# Mutations in a minibinder against UPF0303 protein AMIS_41730

The target is the bacterial UPF0303 protein AMIS_41730.

Target sequence: MSDDDLIKKIESDEQRLVFREFDEDTAWELGSLLVRLARESRLPVAIDIRRGQQQLFHAALPGATAENDSWIERKVRVVQRFDASSYLVGRRLAAKGQTLGAELGVDPALFAAHGGAFPVRVTGAGTIGVVTVSGLPQADDHALVVRALETLIS

Starting binder: GYTDEEVDAILRLAAEMAEKGLAKPQHLVFGLEIFLQKVESKRMKKKVRRLILRIEREYDGRM

Folding the sequences together gives this model.
Amino acid sequence: MSDDDLIKKIESDEQRLVFREFDEDTAWELGSLLVRLARESRLPVAIDIRRGQQQLFHAALPGATAENDSWIERKVRVVQRFDASSYLVGRRLAAKGQTLGAELGVDPALFAAHGGAFPVRVTGAGTIGVVTVSGLPQADDHALVVRALETLIS
Amino acid sequence: GYTDEEVDAILRLAAEMAEKGLAKPQHLVFGLEIFLQKVESKRMKKKVRRLILRIEREYDGRM
Repeated sequence: MSDDDLIKKIESDEQRLVFREFDEDTAWELGSLLVRLARESRLPVAIDIRRGQQQLFHAALPGATAENDSWIERKVRVVQRFDASSYLVGRRLAAKGQTLGAELGVDPALFAAHGGAFPVRVTGAGTIGVVTVSGLPQADDHALVVRALETLIS
Repeated sequence: GYTDEEVDAILRLAAEMAEKGLAKPQHLVFGLEIFLQKVESKRMKKKVRRLILRIEREYDGRM
């Protein structure tokens, strides 16, 4: 898949994976599903769902570490700043031969444009939160989030 | 700041560490992202970016 084809696919996913409603029960359902999917393959991931600055769900599975929590925070900041998944931002930069930093005016110590964080969007309200996975190669972190969203939203 | 020669040496070391498995790819990427902020030359910044992207493409870092 070309970089352009991948970017278009991610853009399409972000437009269609939109909740009608999102509350604490929805966050529990999404987080619990992510835990179940990750446990089925014994994935060493941390999972986080937040609404603004409020943590609604957080789980660390066997093999996850505090480093994953740091990756989560840095990925979340990308979604909040750019209103796009951390994978989409990173793939757009890579297609231009760029990386995070001066081109985006952000500190890479605080931001990570790498797959795994995805905007929680609600019809009529826009982006209200972020769901994040950390612990796998970035494409797999992203894919796990998308898989869970597709299951719940479909 | 770093001289062009110093940047080249750091990039060769980072590339060797990735190739030989002497550091985790995600640590090299993060470190190089920080290092990039300290590089002043636009030409050398481009070299650092290319290595970051190569490491991401060629090695499966856990992030």

All structures and binding effects described here are computed predictions rather than laboratory measurements.

## Round 1: E56Q

E56Q is predicted to impair binding severely. In the starting design, the first incumbent, Glu56 on helix 3 forms a salt bridge with target Arg91 and a hydrogen bond with target His114. Glutamine keeps the length but removes the charge, and the variant cannot be placed reliably, suggesting that the salt bridge matters.

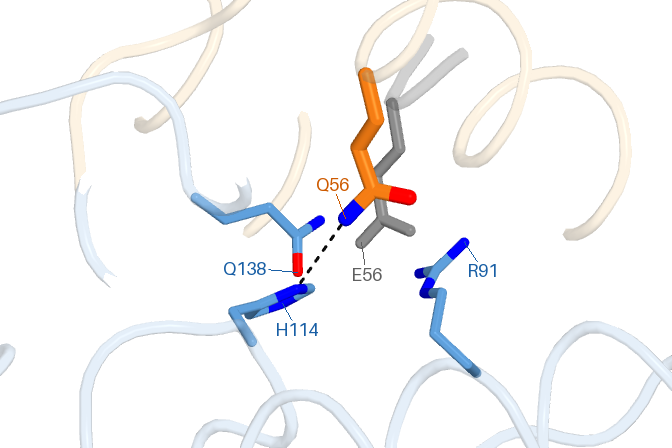
E56Q near target Arg91, His114 and Gln138, with the old side chain gray, the new one orange and target residues blue. Only one of the repeated predictions is pictured each time, with dashes for its possible hydrogen bonds; the description keeps to bonds found in a majority of the models.

## Round 2: D60T

Modelled binding with D60T holds. Asp60, in the binder's C-terminal loop, rests against target Pro137, and threonine does the same. The charge appears dispensable here, but with no clear gain the incumbent stays.

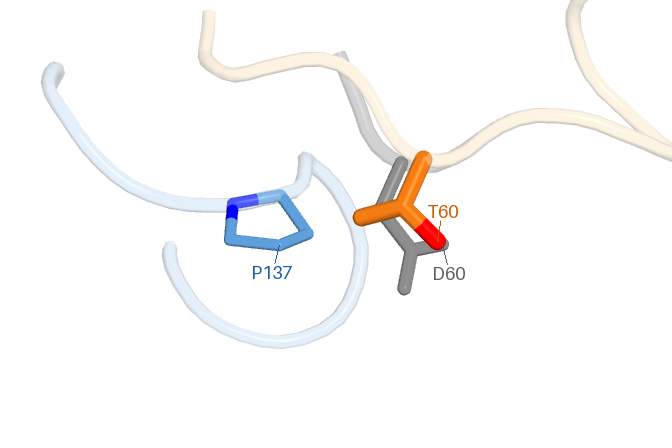
D60T beside target Pro137.

## Round 3: H27R and M63I

The H27R/M63I variant's predicted affinity sinks far below the incumbent's. His27 on helix 2 hydrogen-bonds to target Glu67. The binder's terminal Met63 lies against target Trp71 and His114, while its backbone hydrogen-bonds to target Lys75, Ser134 and Leu136. The variant has no dependable binding mode, and either the longer arginine or the branched isoleucine could be responsible.

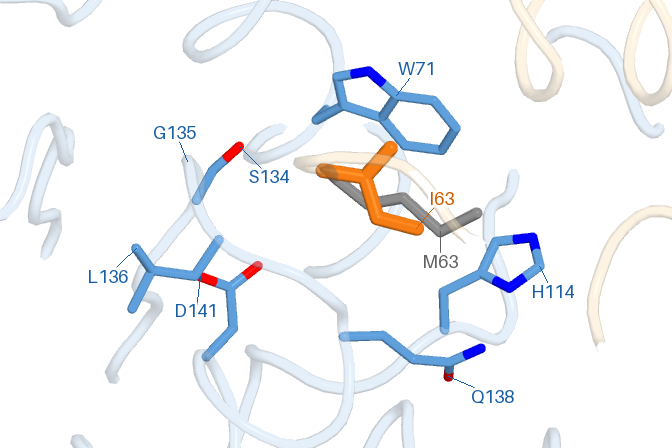
M63I among target residues including Trp71, His114, Ser134 and Leu136.

## Round 4: L53E and E56Q

L53E with E56Q is expected to weaken binding greatly. Leu53 on helix 3 covers target Ala94, Gly97 and Thr99, an uncharged patch that probably suits a carboxylate poorly. The variant's placement is uncertain, but E56Q alone has that effect, so the cost of L53E is unknown.

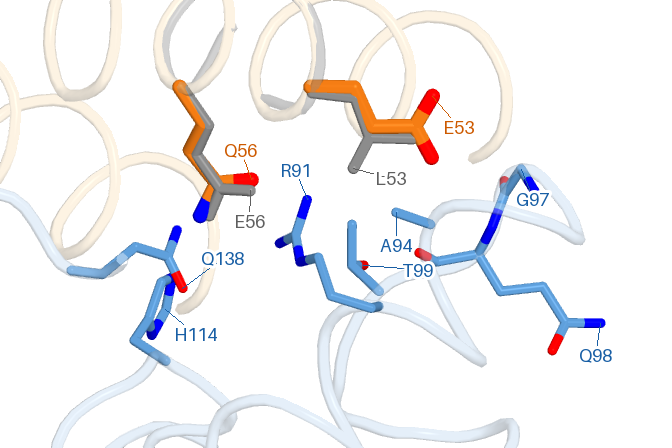
L53E and E56Q laid onto the earlier design's pose, near target Arg91, Ala94, Thr99 and His114.

## Round 5: G61N

Computed binding with G61N is about unchanged. Glycine and asparagine at this loop position both just graze target Leu136, Pro137 and Gln138. Elsewhere, binder Glu33 and Glu56 gain contacts with target His114, and binder Arg62 replaces Asp60 against target Pro137. These shifts bring no net benefit, and the mutation is not kept.

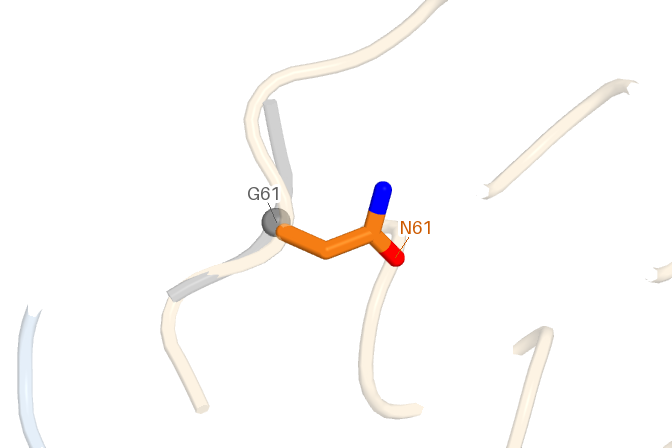
G61N, with no target residue close enough to be drawn.

## Round 6: I34M

The I34M variant's modelled affinity falls below the incumbent's. Ile34 on helix 2 sits against target Pro108 and Ala109, as does methionine, so the contacts do not explain the loss. The more flexible side chain may cost more to hold in place.

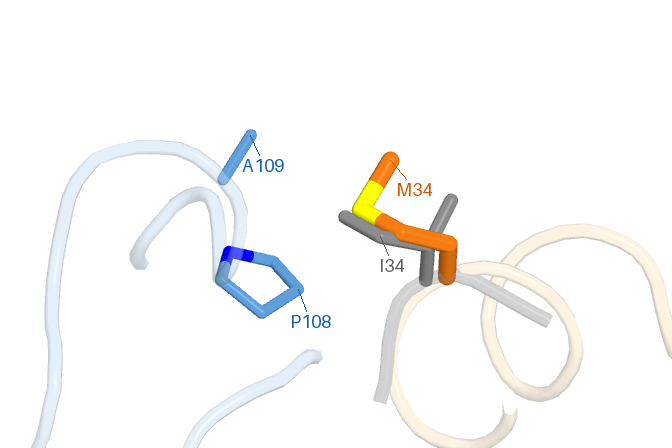
I34M beside target Pro108 and Ala109.

## Round 7: E56K

E56K is predicted to damage binding heavily. It replaces the acidic partner of target Arg91 with a positive charge, and no credible complex emerges. Loss of the salt bridge, perhaps compounded by repulsion, would agree with the E56Q result.

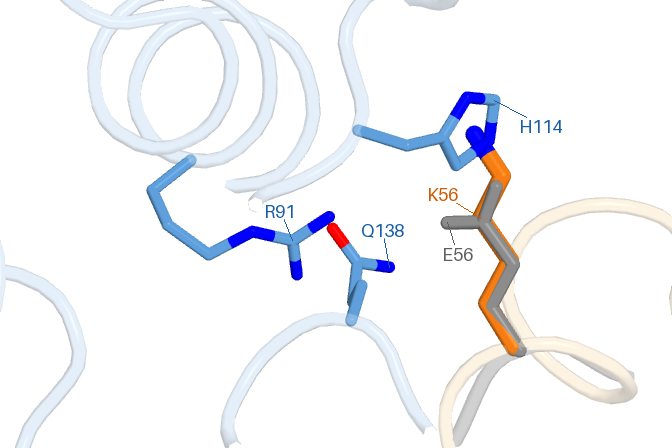
E56K laid onto the earlier design's pose, near target Arg91, His114 and Gln138.

## Round 8: G61Q

Predicted binding with G61Q worsens sharply. Binder Gly61 hardly reaches the target, yet glutamine leaves the binder without a well-defined placement. The contacts do not explain why it differs so much from asparagine, which is only one methylene shorter.

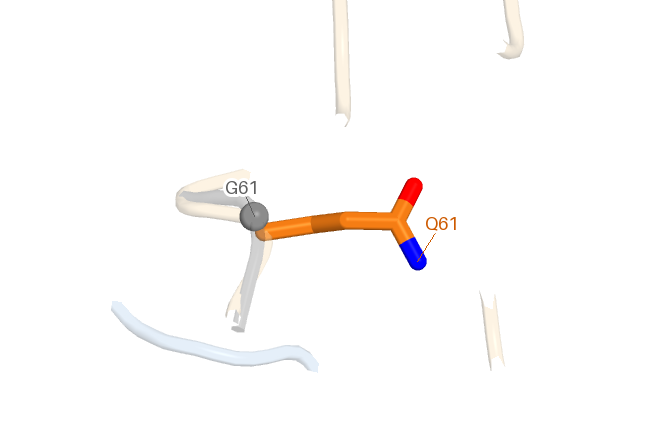
G61Q, with no target residue within drawing distance.

## Round 9: D60W

The D60W variant's computed affinity drops far below the incumbent's. Aspartate and threonine both fit against target Pro137, whereas tryptophan yields no trustworthy arrangement. Its large ring may keep the binder's loop from settling on the target.

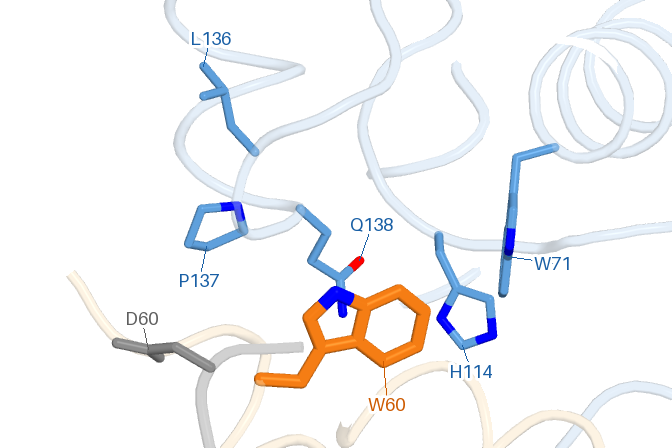
D60W near target Trp71, His114, Leu136, Pro137 and Gln138.

## Round 10: F30A and Q37E

F30A with Q37E is expected to impair binding greatly. On helix 2, Phe30 contacts target Arg74 and Ala109, and binder Gln37 contacts target Pro108. Alanine removes an aromatic packing surface, and glutamate adds a charge. The resulting complex is too uncertain to interpret, and neither mutation is tested alone.

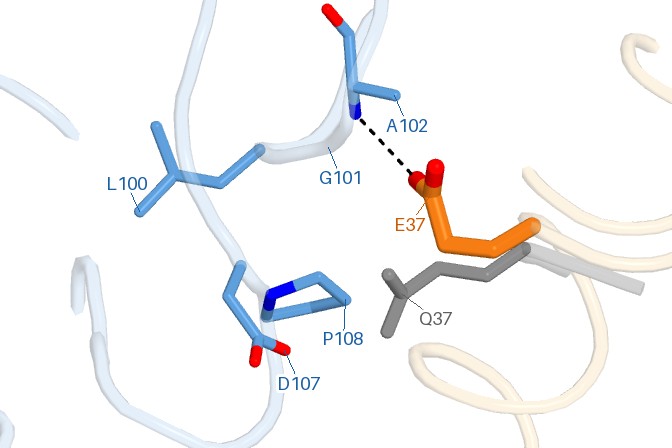
Q37E near target residues including Ala102, Asp107 and Pro108.

## Round 11: G61R

Modelled binding with G61R deteriorates steeply. A long, charged side chain replaces the glycine that skims target Pro137 and its neighbors, and the binder finds no reliable position. Together with G61Q, this suggests that long polar residues suit the site poorly.

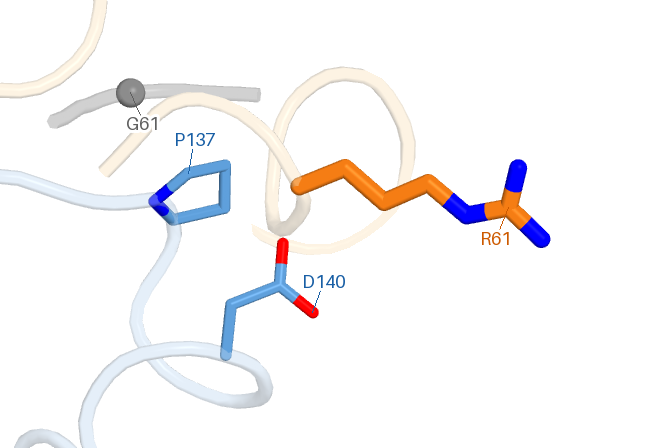
G61R laid onto the earlier design's pose, near target Pro137 and Asp140.

## Round 12: E56D

The E56D variant's predicted affinity rises far above the incumbent's. Aspartate keeps the salt bridge with target Arg91 and hydrogen-bonds to target Gln138 in place of His114. Binder Glu33 picks up a hydrogen bond to that histidine, while binder Arg49 leaves target Gln98. The shorter side chain probably presents the required charge with better geometry. This variant becomes the incumbent.

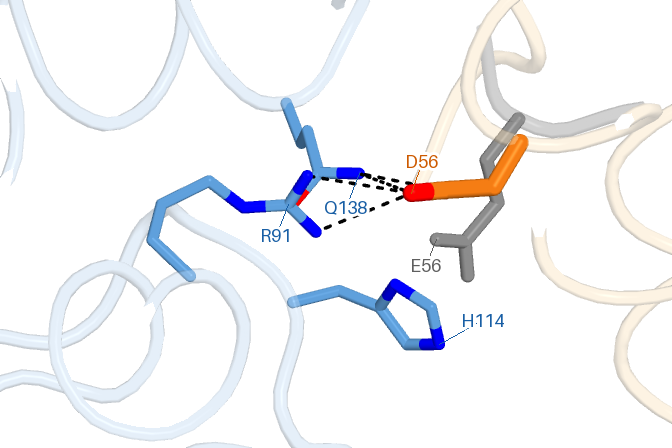
E56D beside target Arg91, His114 and Gln138.

## Round 13: L53T and D60A

L53T with D60A is predicted to reduce binding greatly relative to the new incumbent. Threonine offers target Ala94, Gly97 and Thr99 less nonpolar surface than leucine does, and alanine shortens the residue facing target Pro137. No convincing pose results, and either change could be the cause.

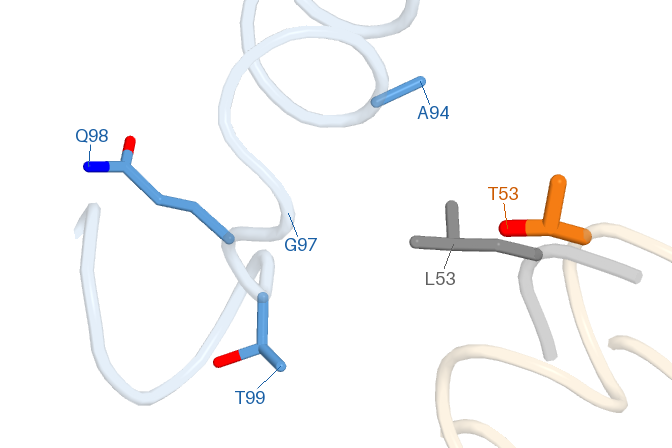
L53T near target Ala94, Gly97, Gln98 and Thr99.

## Round 14: Q37L and R62Q

Computed binding with Q37L and R62Q becomes much weaker. In the incumbent, Gln37 hydrogen-bonds to the backbone of target Ala102. Leucine cannot do so, although it still touches target Pro108. In the binder's loop, Gln62 keeps the contact that Arg62 makes with target Leu136, and elsewhere binder Arg49 gains packing against target Thr99. The missing hydrogen bond is a plausible cause, but the lost positive charge may also matter.

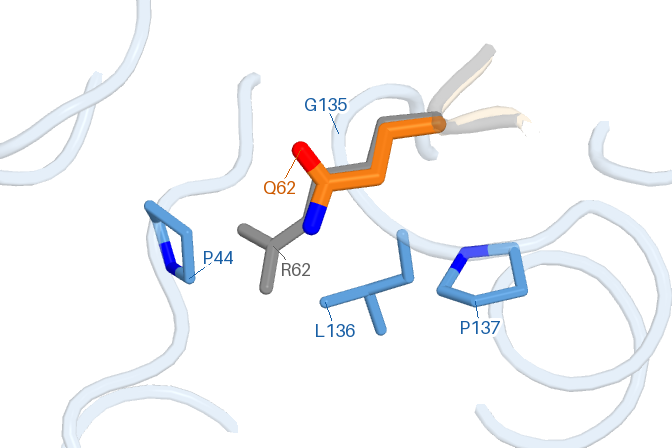
R62Q near target Pro44, Gly135, Leu136 and Pro137.

## Round 15: L53I and G61V

The L53I/G61V variant's modelled affinity climbs above the incumbent's. Binder Ile53 retains target Ala94 and Gly97 but gives up Thr99. Unlike glycine, binder Val61 leans on target His114 and forms a backbone-to-backbone hydrogen bond with target Gln138.

Binder Phe30 and Arg62 gain contacts with target Trp71 and Pro137, respectively, and binder Arg57 forms a salt bridge with target Asp3. Meanwhile, binder Glu33 loses target Arg74 and His114, and binder Ile34 loses target Pro108. Better seating of the loop may explain the gain, although neither mutation is isolated. Both are carried forward.

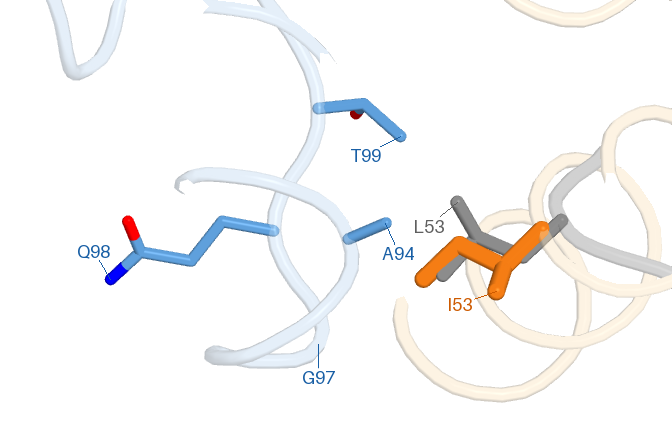
L53I near target Ala94, Gly97, Gln98 and Thr99.

## Round 16: V61L

V61L is predicted to improve binding. Leucine preserves the backbone hydrogen bond with target Gln138 but lacks valine's contact with target His114, so the contacts do not account for the gain. A side chain without beta branching may let the loop adopt a more favorable conformation. The mutation is kept.

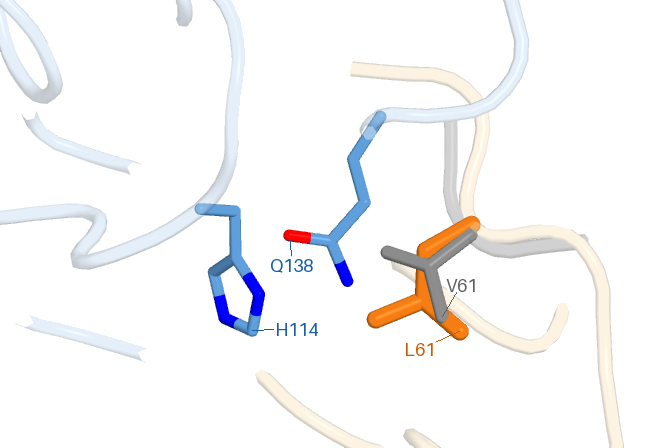
V61L near target His114 and Gln138.

## The resulting design: L53I, E56D and G61L

The best design carries these three mutations. Its interface is confidently modelled, and it is predicted to bind far better than the starting binder.

Final binder: GYTDEEVDAILRLAAEMAEKGLAKPQHLVFGLEIFLQKVESKRMKKKVRRLIIRIDREYDLRM

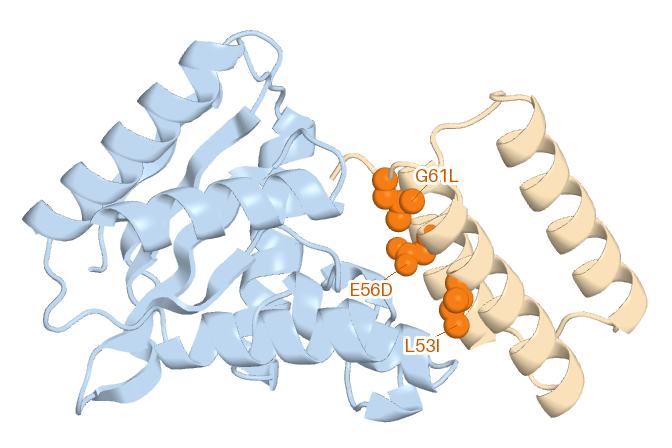
The whole final complex, with the target pale blue, the binder pale orange and side chains that differ from the start as orange spheres.

## What this target wants from a binder

The predictions most clearly favor an acid at binder position 56, preferably aspartate, which in the final design pairs with target Arg91 and hydrogen-bonds to target His114 and Gln138. Also on helix 3, they favor isoleucine or leucine at 53 against target Ala94 and Gly97. Binder Arg49 and Arg57 form salt bridges with target Glu103 and Asp3, although neither arginine is tested by mutation.

On helix 2, the favored design keeps aromatic Phe30 against target Trp71, Arg74 and Ala109, isoleucine rather than methionine at 34, and hydrogen-bonding side chains at 27 and 37. In the binder's loop, it has a compact residue at 60, leucine at 61 with its backbone bonded to target Gln138, arginine at 62, and methionine at 63 against target Trp71 and His114. Evidence for positions 27, 30, 37, 53, 62 and 63 comes only from paired mutations.

The predictions argue against neutralizing or reversing the charge at 56, placing a bulky ring at 60, or introducing a long polar side chain at 61.